Biochemist: What is the target, and where is the binder modelled to sit?

Structural biologist: It is an ABM domain-containing protein from Venturiales. The binder, a nanobody, sits against a helical stretch and a neighbouring strand. All structures and outcomes here are computed, and no experiment confirms them.

Biochemist: The target sequence is: MSLDPNSLVYVVAQLKVAPGKLDEVLGGFTEMASKVEAGEPGCLSYQYFYNEKDGELAVFEIYKDMAAVEAHRNSEHFKEATGARSEGLFTEPPKFSILQRKGGFRRF

The starting nanobody is: QVQLQESGGGLVQPGGSLRLSCAASGDISSILVGGWYRQSPGKQRELVATITSGGTTSHVYSVKGRFTISRENAKNAWYLQMNSLKPEDTGVYYCHAMLQWPPSSWGQGTQVTVSS

Numbering runs sequentially along each chain, with no antibody scheme. Every swap is in the binder, and each step is compared with the reference, the best design so far.

We begin with leucine 32 to alanine, threonine 50 to valine and leucine 99 to phenylalanine. Leu32 rests on target Phe96, Thr50 on target Met66, and the Leu99 backbone hydrogen-bonds to target Arg73. Do these swaps sacrifice binding strength?

Structural biologist: Yes, predicted strength falls sharply, and no reliable binding position emerges. Alanine may be too short to cover target Phe96, but the three effects cannot be separated.

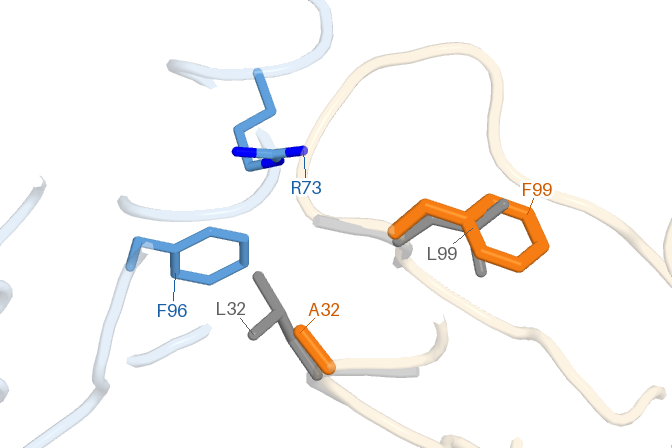
Leucine 32 to alanine and leucine 99 to phenylalanine, with old side chains gray, new ones orange, and target Arg73 and Phe96 blue. Dashes in these pictures mark polar contacts in a single prediction; the description keeps to bonds found in a majority of the models.

Biochemist: Next is leucine 32 to tryptophan, in CDR1, at that contact with target Phe96. True or false: the binder no longer binds as well as the reference.

Structural biologist: False; it is predicted to bind about as well. Trp32 spreads across target Val11, Arg73, Phe96, Ser97 and Ile98, and binder Tyr37 gains a hydrogen bond to target Asn74. There seems to be room for a large ring but little reward, so leucine stays.

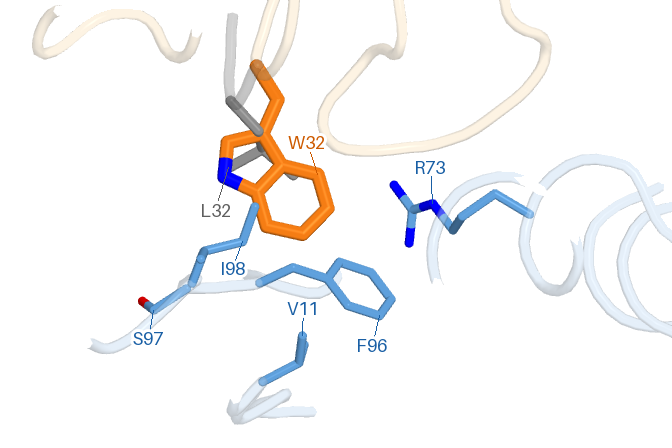
Leucine 32 to tryptophan, with target Val11, Arg73, Phe96, Ser97 and Ile98.

Biochemist: Take valine 33 to methionine, threonine 50 to methionine and methionine 98 to phenylalanine. Val33 and Thr50 touch target Met66, while Met98 lies against target Glu70 and Arg73. Does this variant bind more tightly?

Structural biologist: No, far less tightly in the prediction, with no dependable placement. Three larger side chains together may overcrowd the interface.

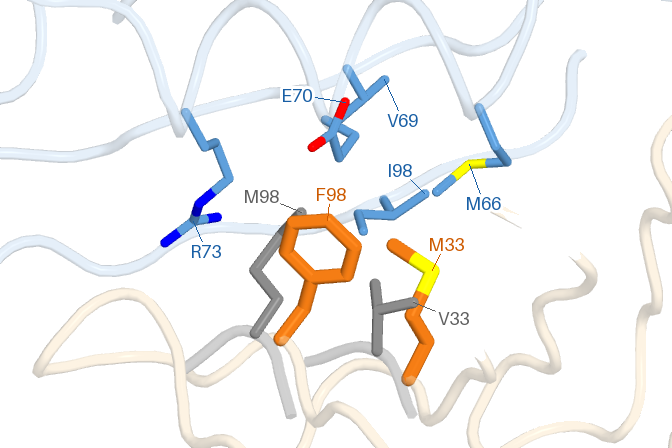
Methionine 98 to phenylalanine and valine 33 to methionine, near target Met66, Glu70 and Arg73.

Biochemist: In CDR3, Trp101 contacts target Thr82, Pro94 and Phe96. Does tryptophan 101 to phenylalanine strengthen binding?

Structural biologist: No, modelled binding stays about the same. The smaller ring keeps only target Phe96, suggesting that the other contacts contribute little.

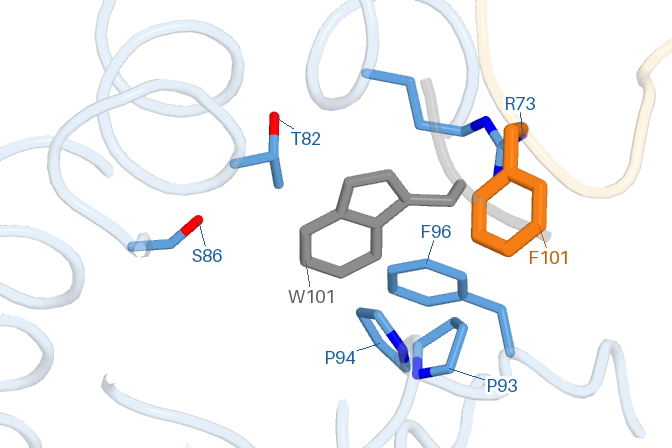
Tryptophan 101 to phenylalanine, with target Thr82, Pro94 and Phe96.

Biochemist: Does methionine 98 to leucine, at the contact with target Glu70 and Arg73, give better affinity than the reference has?

Structural biologist: No, much poorer predicted affinity, and no convincing complex. Both residues are hydrophobic, so shape probably matters: branched leucine may fit badly where flexible methionine adapts.

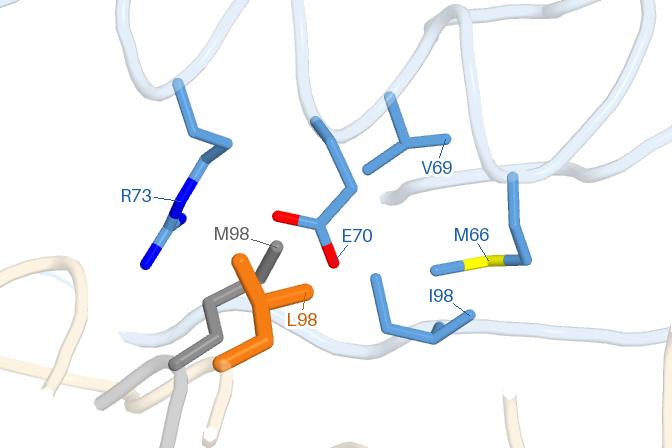
Methionine 98 to leucine, beside target Met66, Glu70 and Arg73.

Biochemist: Now threonine 50 to alanine, threonine 52 to glutamate and glutamine 100 to methionine. Thr50 meets target Met66, Thr52 has no consistent partner, and binder Gln100 hydrogen-bonds to the backbone of target Phe96. Is strength sacrificed?

Structural biologist: Yes, a large loss is predicted, and the binder's placement becomes uncertain. Methionine's side chain cannot donate that hydrogen bond, though either accompanying swap could also be responsible.

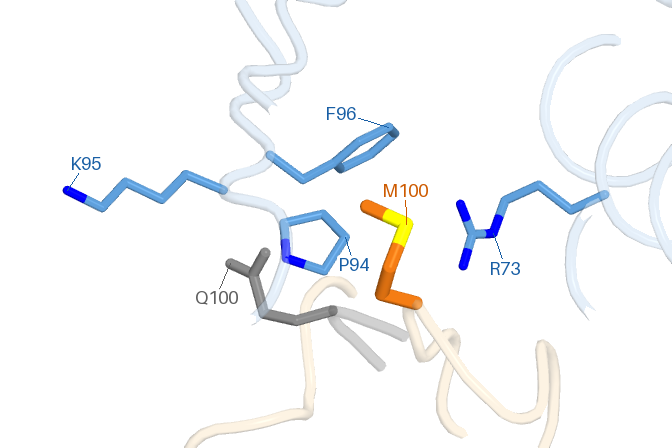
Glutamine 100 to methionine, with target Arg73, Pro94, Lys95 and Phe96.

Biochemist: Val33 sits against target Met66. True or false: with valine 33 to arginine, the binder binds less well.

Structural biologist: True, as modelled. Arg33 still touches target Met66, binder Tyr37 bonds to target Asn74, and binder Met98 and Gln100 settle against target Phe96. However, binder Thr50, Trp101 and Pro102 lose target Met66, Phe96 and Phe78, respectively. The long, charged side chain seems to disturb the surrounding fit.

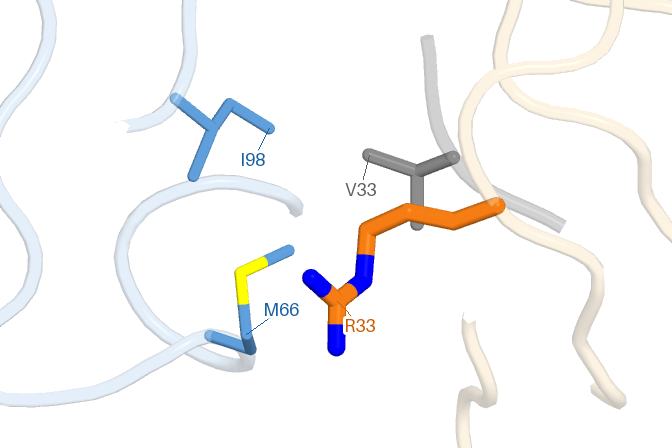
Valine 33 to arginine, near target Met66 and Ile98.

Biochemist: Thr52, in CDR2, makes no lasting contact. Does the threonine 52 to serine variant bind more tightly?

Structural biologist: No, it is expected to bind about as tightly. Serine finds no regular partner either, so the missing methyl group probably matters little.

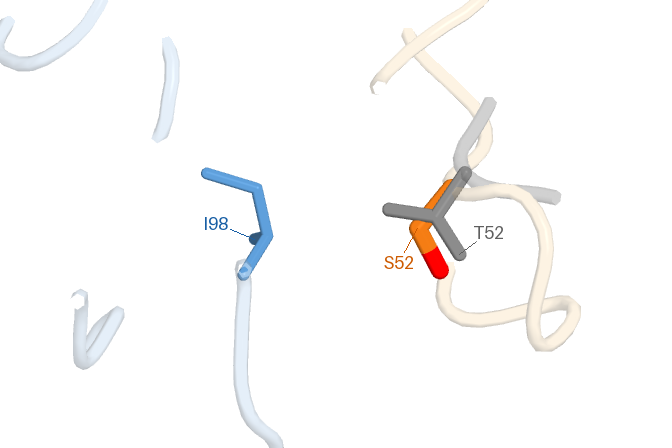
Threonine 52 to serine, with target Ile98.

Biochemist: Thr56 only grazes target Gln100. Does threonine 56 to valine strengthen binding?

Structural biologist: No, computed binding hardly changes. Valine rests more fully on target Gln100, apparently to little benefit. The starting design remains the reference.

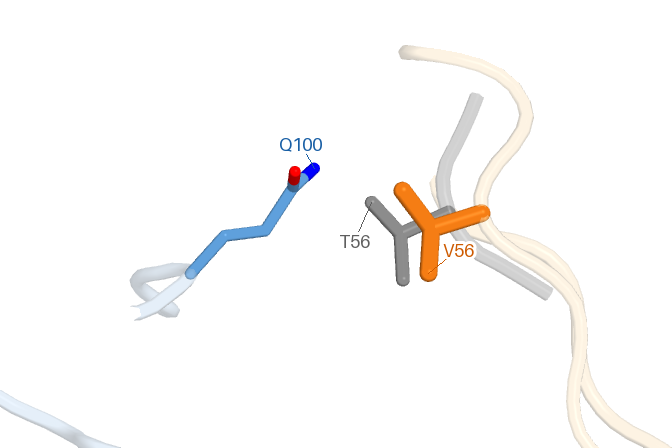
Threonine 56 to valine, beside target Gln100.

Biochemist: What about methionine 98 to phenylalanine alone, where methionine meets target Glu70 and Arg73? Does it give better affinity?

Structural biologist: Yes, better predicted affinity, and this becomes the reference. Phe98 reaches target Met66, Val69, Arg73 and Ile98. Binder Tyr37 gains contact with target Ala67, although binder Gln100 loses its bond to target Phe96. The flat ring probably covers this largely hydrophobic patch better than methionine or leucine. That implicates the methionines at 33 and 50, singly or in combination, in the earlier triple swap's loss.

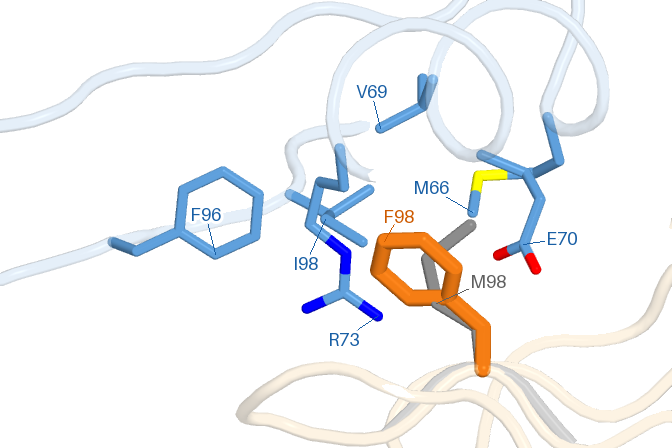
Methionine 98 to phenylalanine, with the earlier binder overlaid on the variant's pose near target Met66, Val69, Arg73 and Ile98.

Biochemist: The next step combines serine 30 to asparagine, phenylalanine 98 to methionine and proline 102 to leucine. Ser30 has no stable contact, Phe98 covers that patch, and Pro102 now leans on target Arg73. Does this sacrifice strength?

Structural biologist: Yes, predicted strength drops. Asn30 stays unengaged, Met98 lacks the contact with target Ile98, and Leu102 only brushes target Arg73 and Phe78. Binder Gln100 regains its hydrogen bond and Trp101 reaches target Leu15, while Leu47 trades target Asp65 for Met66 and Tyr37 loses target Ala67. Given the previous step, removing the ring probably contributes.

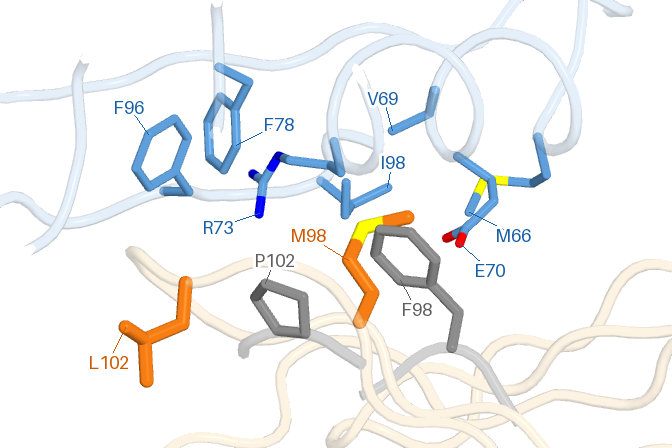
Phenylalanine 98 to methionine and proline 102 to leucine, with target Met66, Arg73, Phe78 and Ile98.

Biochemist: Ser104 hydrogen-bonds to target Glu70. True or false: with serine 104 to threonine, the binder no longer matches the reference.

Structural biologist: True; it is predicted to bind far less well, without a trustworthy docking position. Threonine keeps the hydroxyl, so its extra methyl may crowd the site or turn that hydroxyl away.

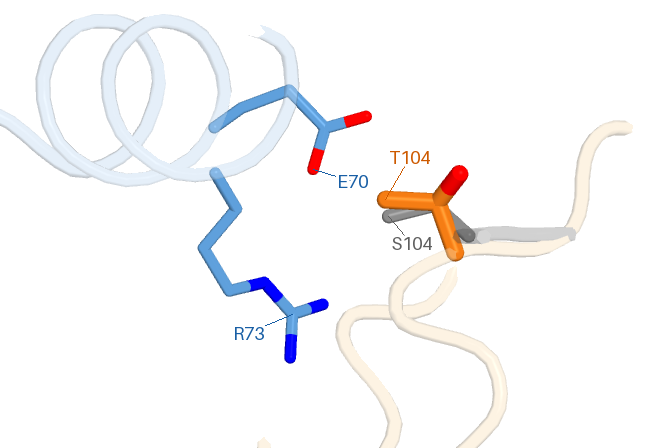
Serine 104 to threonine, overlaid on the reference pose beside target Glu70 and Arg73.

Biochemist: Consider leucine 32 to tyrosine, leucine 99 to glutamate and proline 102 to tyrosine. Leu32 touches target Phe96 and Ile98, while Pro102 and the Leu99 backbone engage target Arg73. Does this variant bind more tightly?

Structural biologist: No, much less tightly by prediction, and its contacts are too uncertain to read. Removing proline or adding charge might reshape CDR3, but no swap is isolated.

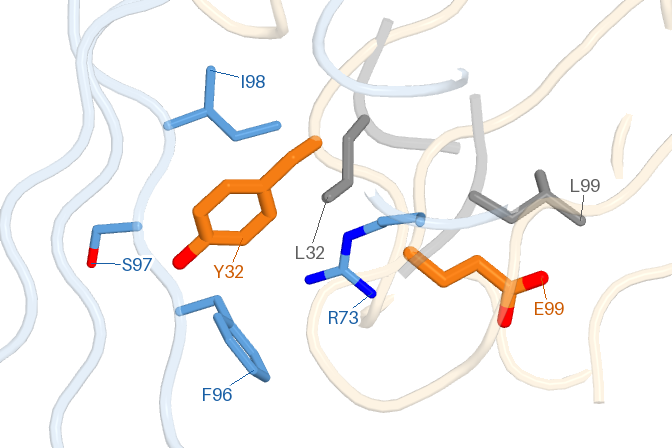
Leucine 32 to tyrosine and leucine 99 to glutamate, near target Arg73, Phe96 and Ile98.

Biochemist: Now histidine 96 to serine, leucine 99 to valine and serine 104 to lysine. His96 skims target Glu70, Ser104 bonds to it, and the Leu99 backbone bonds to target Arg73. Do these strengthen binding?

Structural biologist: No, modelled binding gets far weaker, with no credible arrangement on the target. Lysine could in principle pair with glutamate, but may be too long here. The other swaps could matter too.

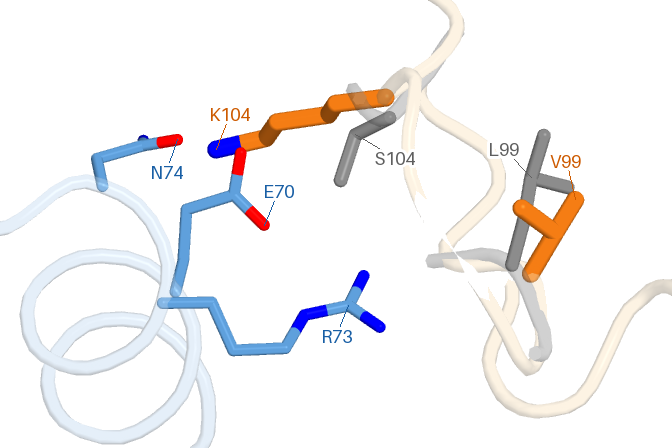
Serine 104 to lysine and leucine 99 to valine, superimposed on the reference pose with target Glu70, Arg73 and Asn74.

Biochemist: Next come leucine 32 to isoleucine, glutamine 100 to arginine and tryptophan 101 to arginine. Leu32 meets target Phe96 and Ile98, the binder's Gln100 backbone bonds to target Arg73, and Trp101 lightly touches target Arg73 and Pro94. Is affinity better?

Structural biologist: Yes, computed affinity is better, and all three enter the reference. Ile32 keeps both partners, Arg100 hydrogen-bonds to the backbone of target Phe96, and Arg101 just grazes target Arg73 and Pro93. Binder Phe98 also gains target Phe96. The new bond and fuller packing may help, but no single swap can take the credit.

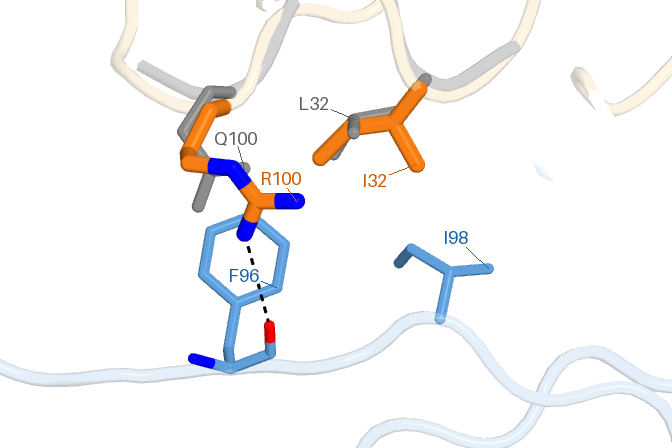
Leucine 32 to isoleucine and glutamine 100 to arginine, with target Phe96 and Ile98.

Biochemist: Take threonine 50 to serine, histidine 96 to arginine and phenylalanine 98 to tyrosine. Thr50 touches target Met66, His96 now hydrogen-bonds to target Glu70, and Phe98 fills the hydrophobic patch. Do these cost binding strength?

Structural biologist: Yes, the predicted cost is large, and no well-defined complex remains. Burying tyrosine's hydroxyl, accommodating arginine or losing threonine's methyl could each contribute.

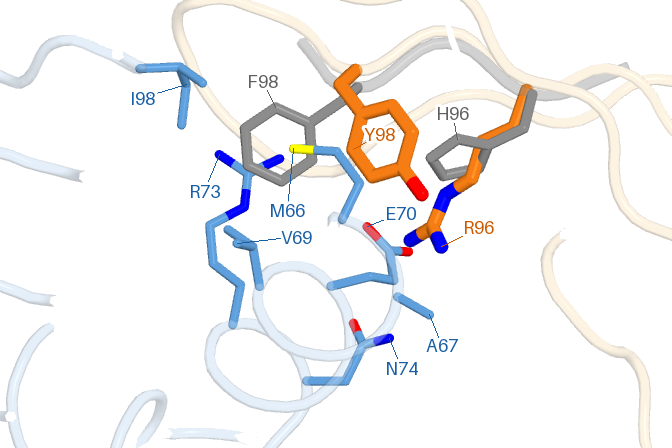
Phenylalanine 98 to tyrosine and histidine 96 to arginine, overlaid on the reference pose near target Met66, Val69, Glu70 and Arg73.

Biochemist: Ser58 has no regular target partner. True or false: serine 58 to asparagine leaves the binder binding less well.

Structural biologist: True, according to the prediction. Asn58 makes only glancing contact with target Asn6 and Ser7, which does not explain the loss.

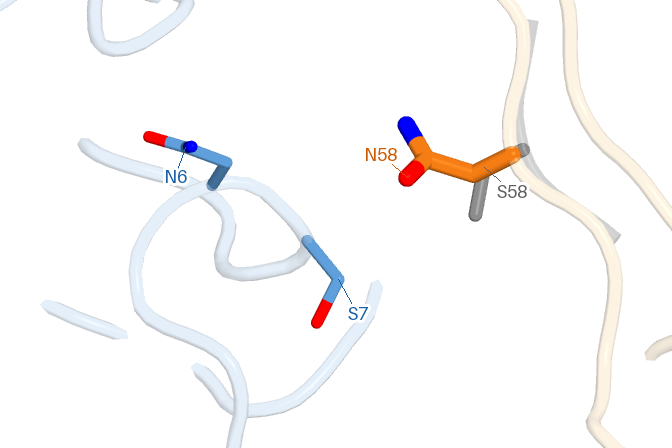
Serine 58 to asparagine, with target Asn6 and Ser7.

Biochemist: Consider threonine 50 to asparagine, leucine 99 to tryptophan and proline 102 to isoleucine. Thr50 rests on target Met66, while Pro102 and the Leu99 backbone hold target Arg73. Is this variant tighter than the reference?

Structural biologist: No, it is expected to bind far less tightly and cannot be placed reliably. A polar amide may suit target Met66 poorly, or the bulkier residues may distort CDR3.

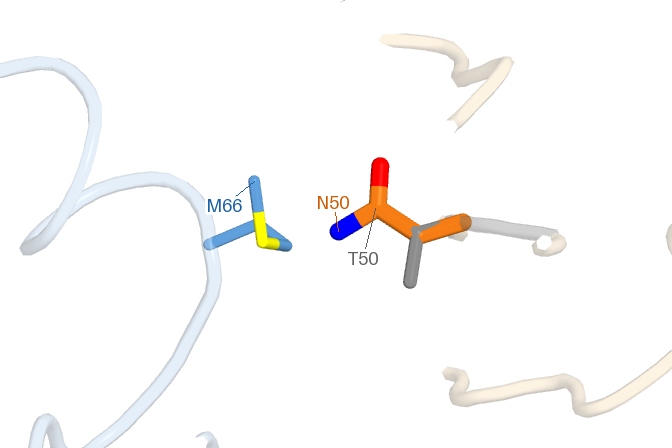
Threonine 50 to asparagine, superimposed on the reference pose beside target Met66.

Biochemist: Thr52 now brushes target Gln100. Does threonine 52 to leucine strengthen binding?

Structural biologist: No, predicted binding is about level, so threonine stays. Leu52 just reaches target Ile98, and binder Thr56 gains a hydrogen bond to target Gln100. As with serine, position 52 appears peripheral.

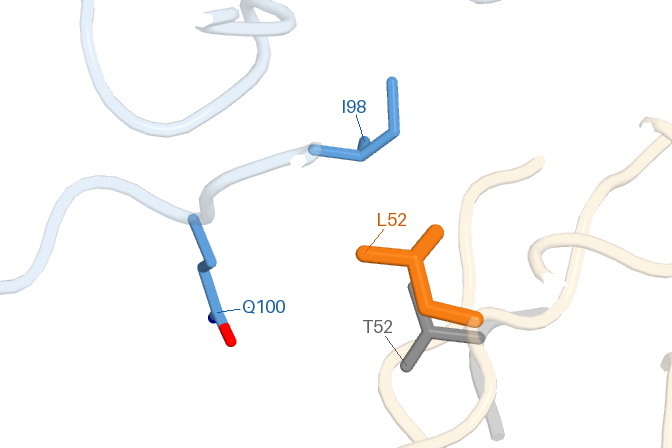
Threonine 52 to leucine, with target Ile98 and Gln100.

Biochemist: Which design is best overall?

Structural biologist: The one carrying leucine 32 to isoleucine, methionine 98 to phenylalanine, glutamine 100 to arginine and tryptophan 101 to arginine. It is predicted to bind far better than the start, though confidence in its interface is moderate.

Its sequence is: QVQLQESGGGLVQPGGSLRLSCAASGDISSIIVGGWYRQSPGKQRELVATITSGGTTSHVYSVKGRFTISRENAKNAWYLQMNSLKPEDTGVYYCHAFLRRPPSSWGQGTQVTVSS

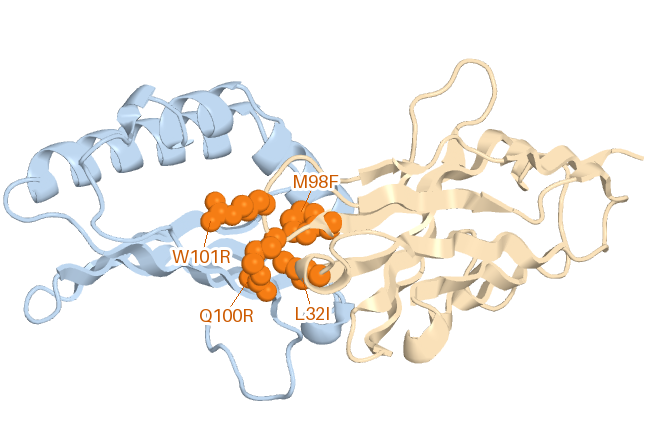
The whole final complex, with the target pale blue, the binder pale orange and side chains that differ from the start as orange spheres.

Biochemist: So what does this target want from a binder?

Structural biologist: The predictions favor phenylalanine at binder position 98, against target Met66, Val69, Arg73, Phe96 and Ile98. Modest side chains surround it: Val33 and Thr50 on target Met66, and Ile32 on target Phe96 and Ile98. Framework Tyr37 and Leu47 cover target Ala67.

They also favor polar anchors: binder His96 and a small Ser104 bonding to target Glu70, the Leu99 backbone bonding to target Arg73 with Pro102 alongside, and a donor such as Arg100 reaching the backbone of target Phe96.

Binder positions 32, 52, 56 and 101 tolerate some variety. The swaps to avoid, each predicted to weaken binding on its own, are leucine at 98, threonine at 104, arginine at 33 and asparagine at 58. Changes at 50, 96, 99 and 102 fare poorly too, but they appear only alongside other swaps, so the predicted case for keeping those residues is less certain.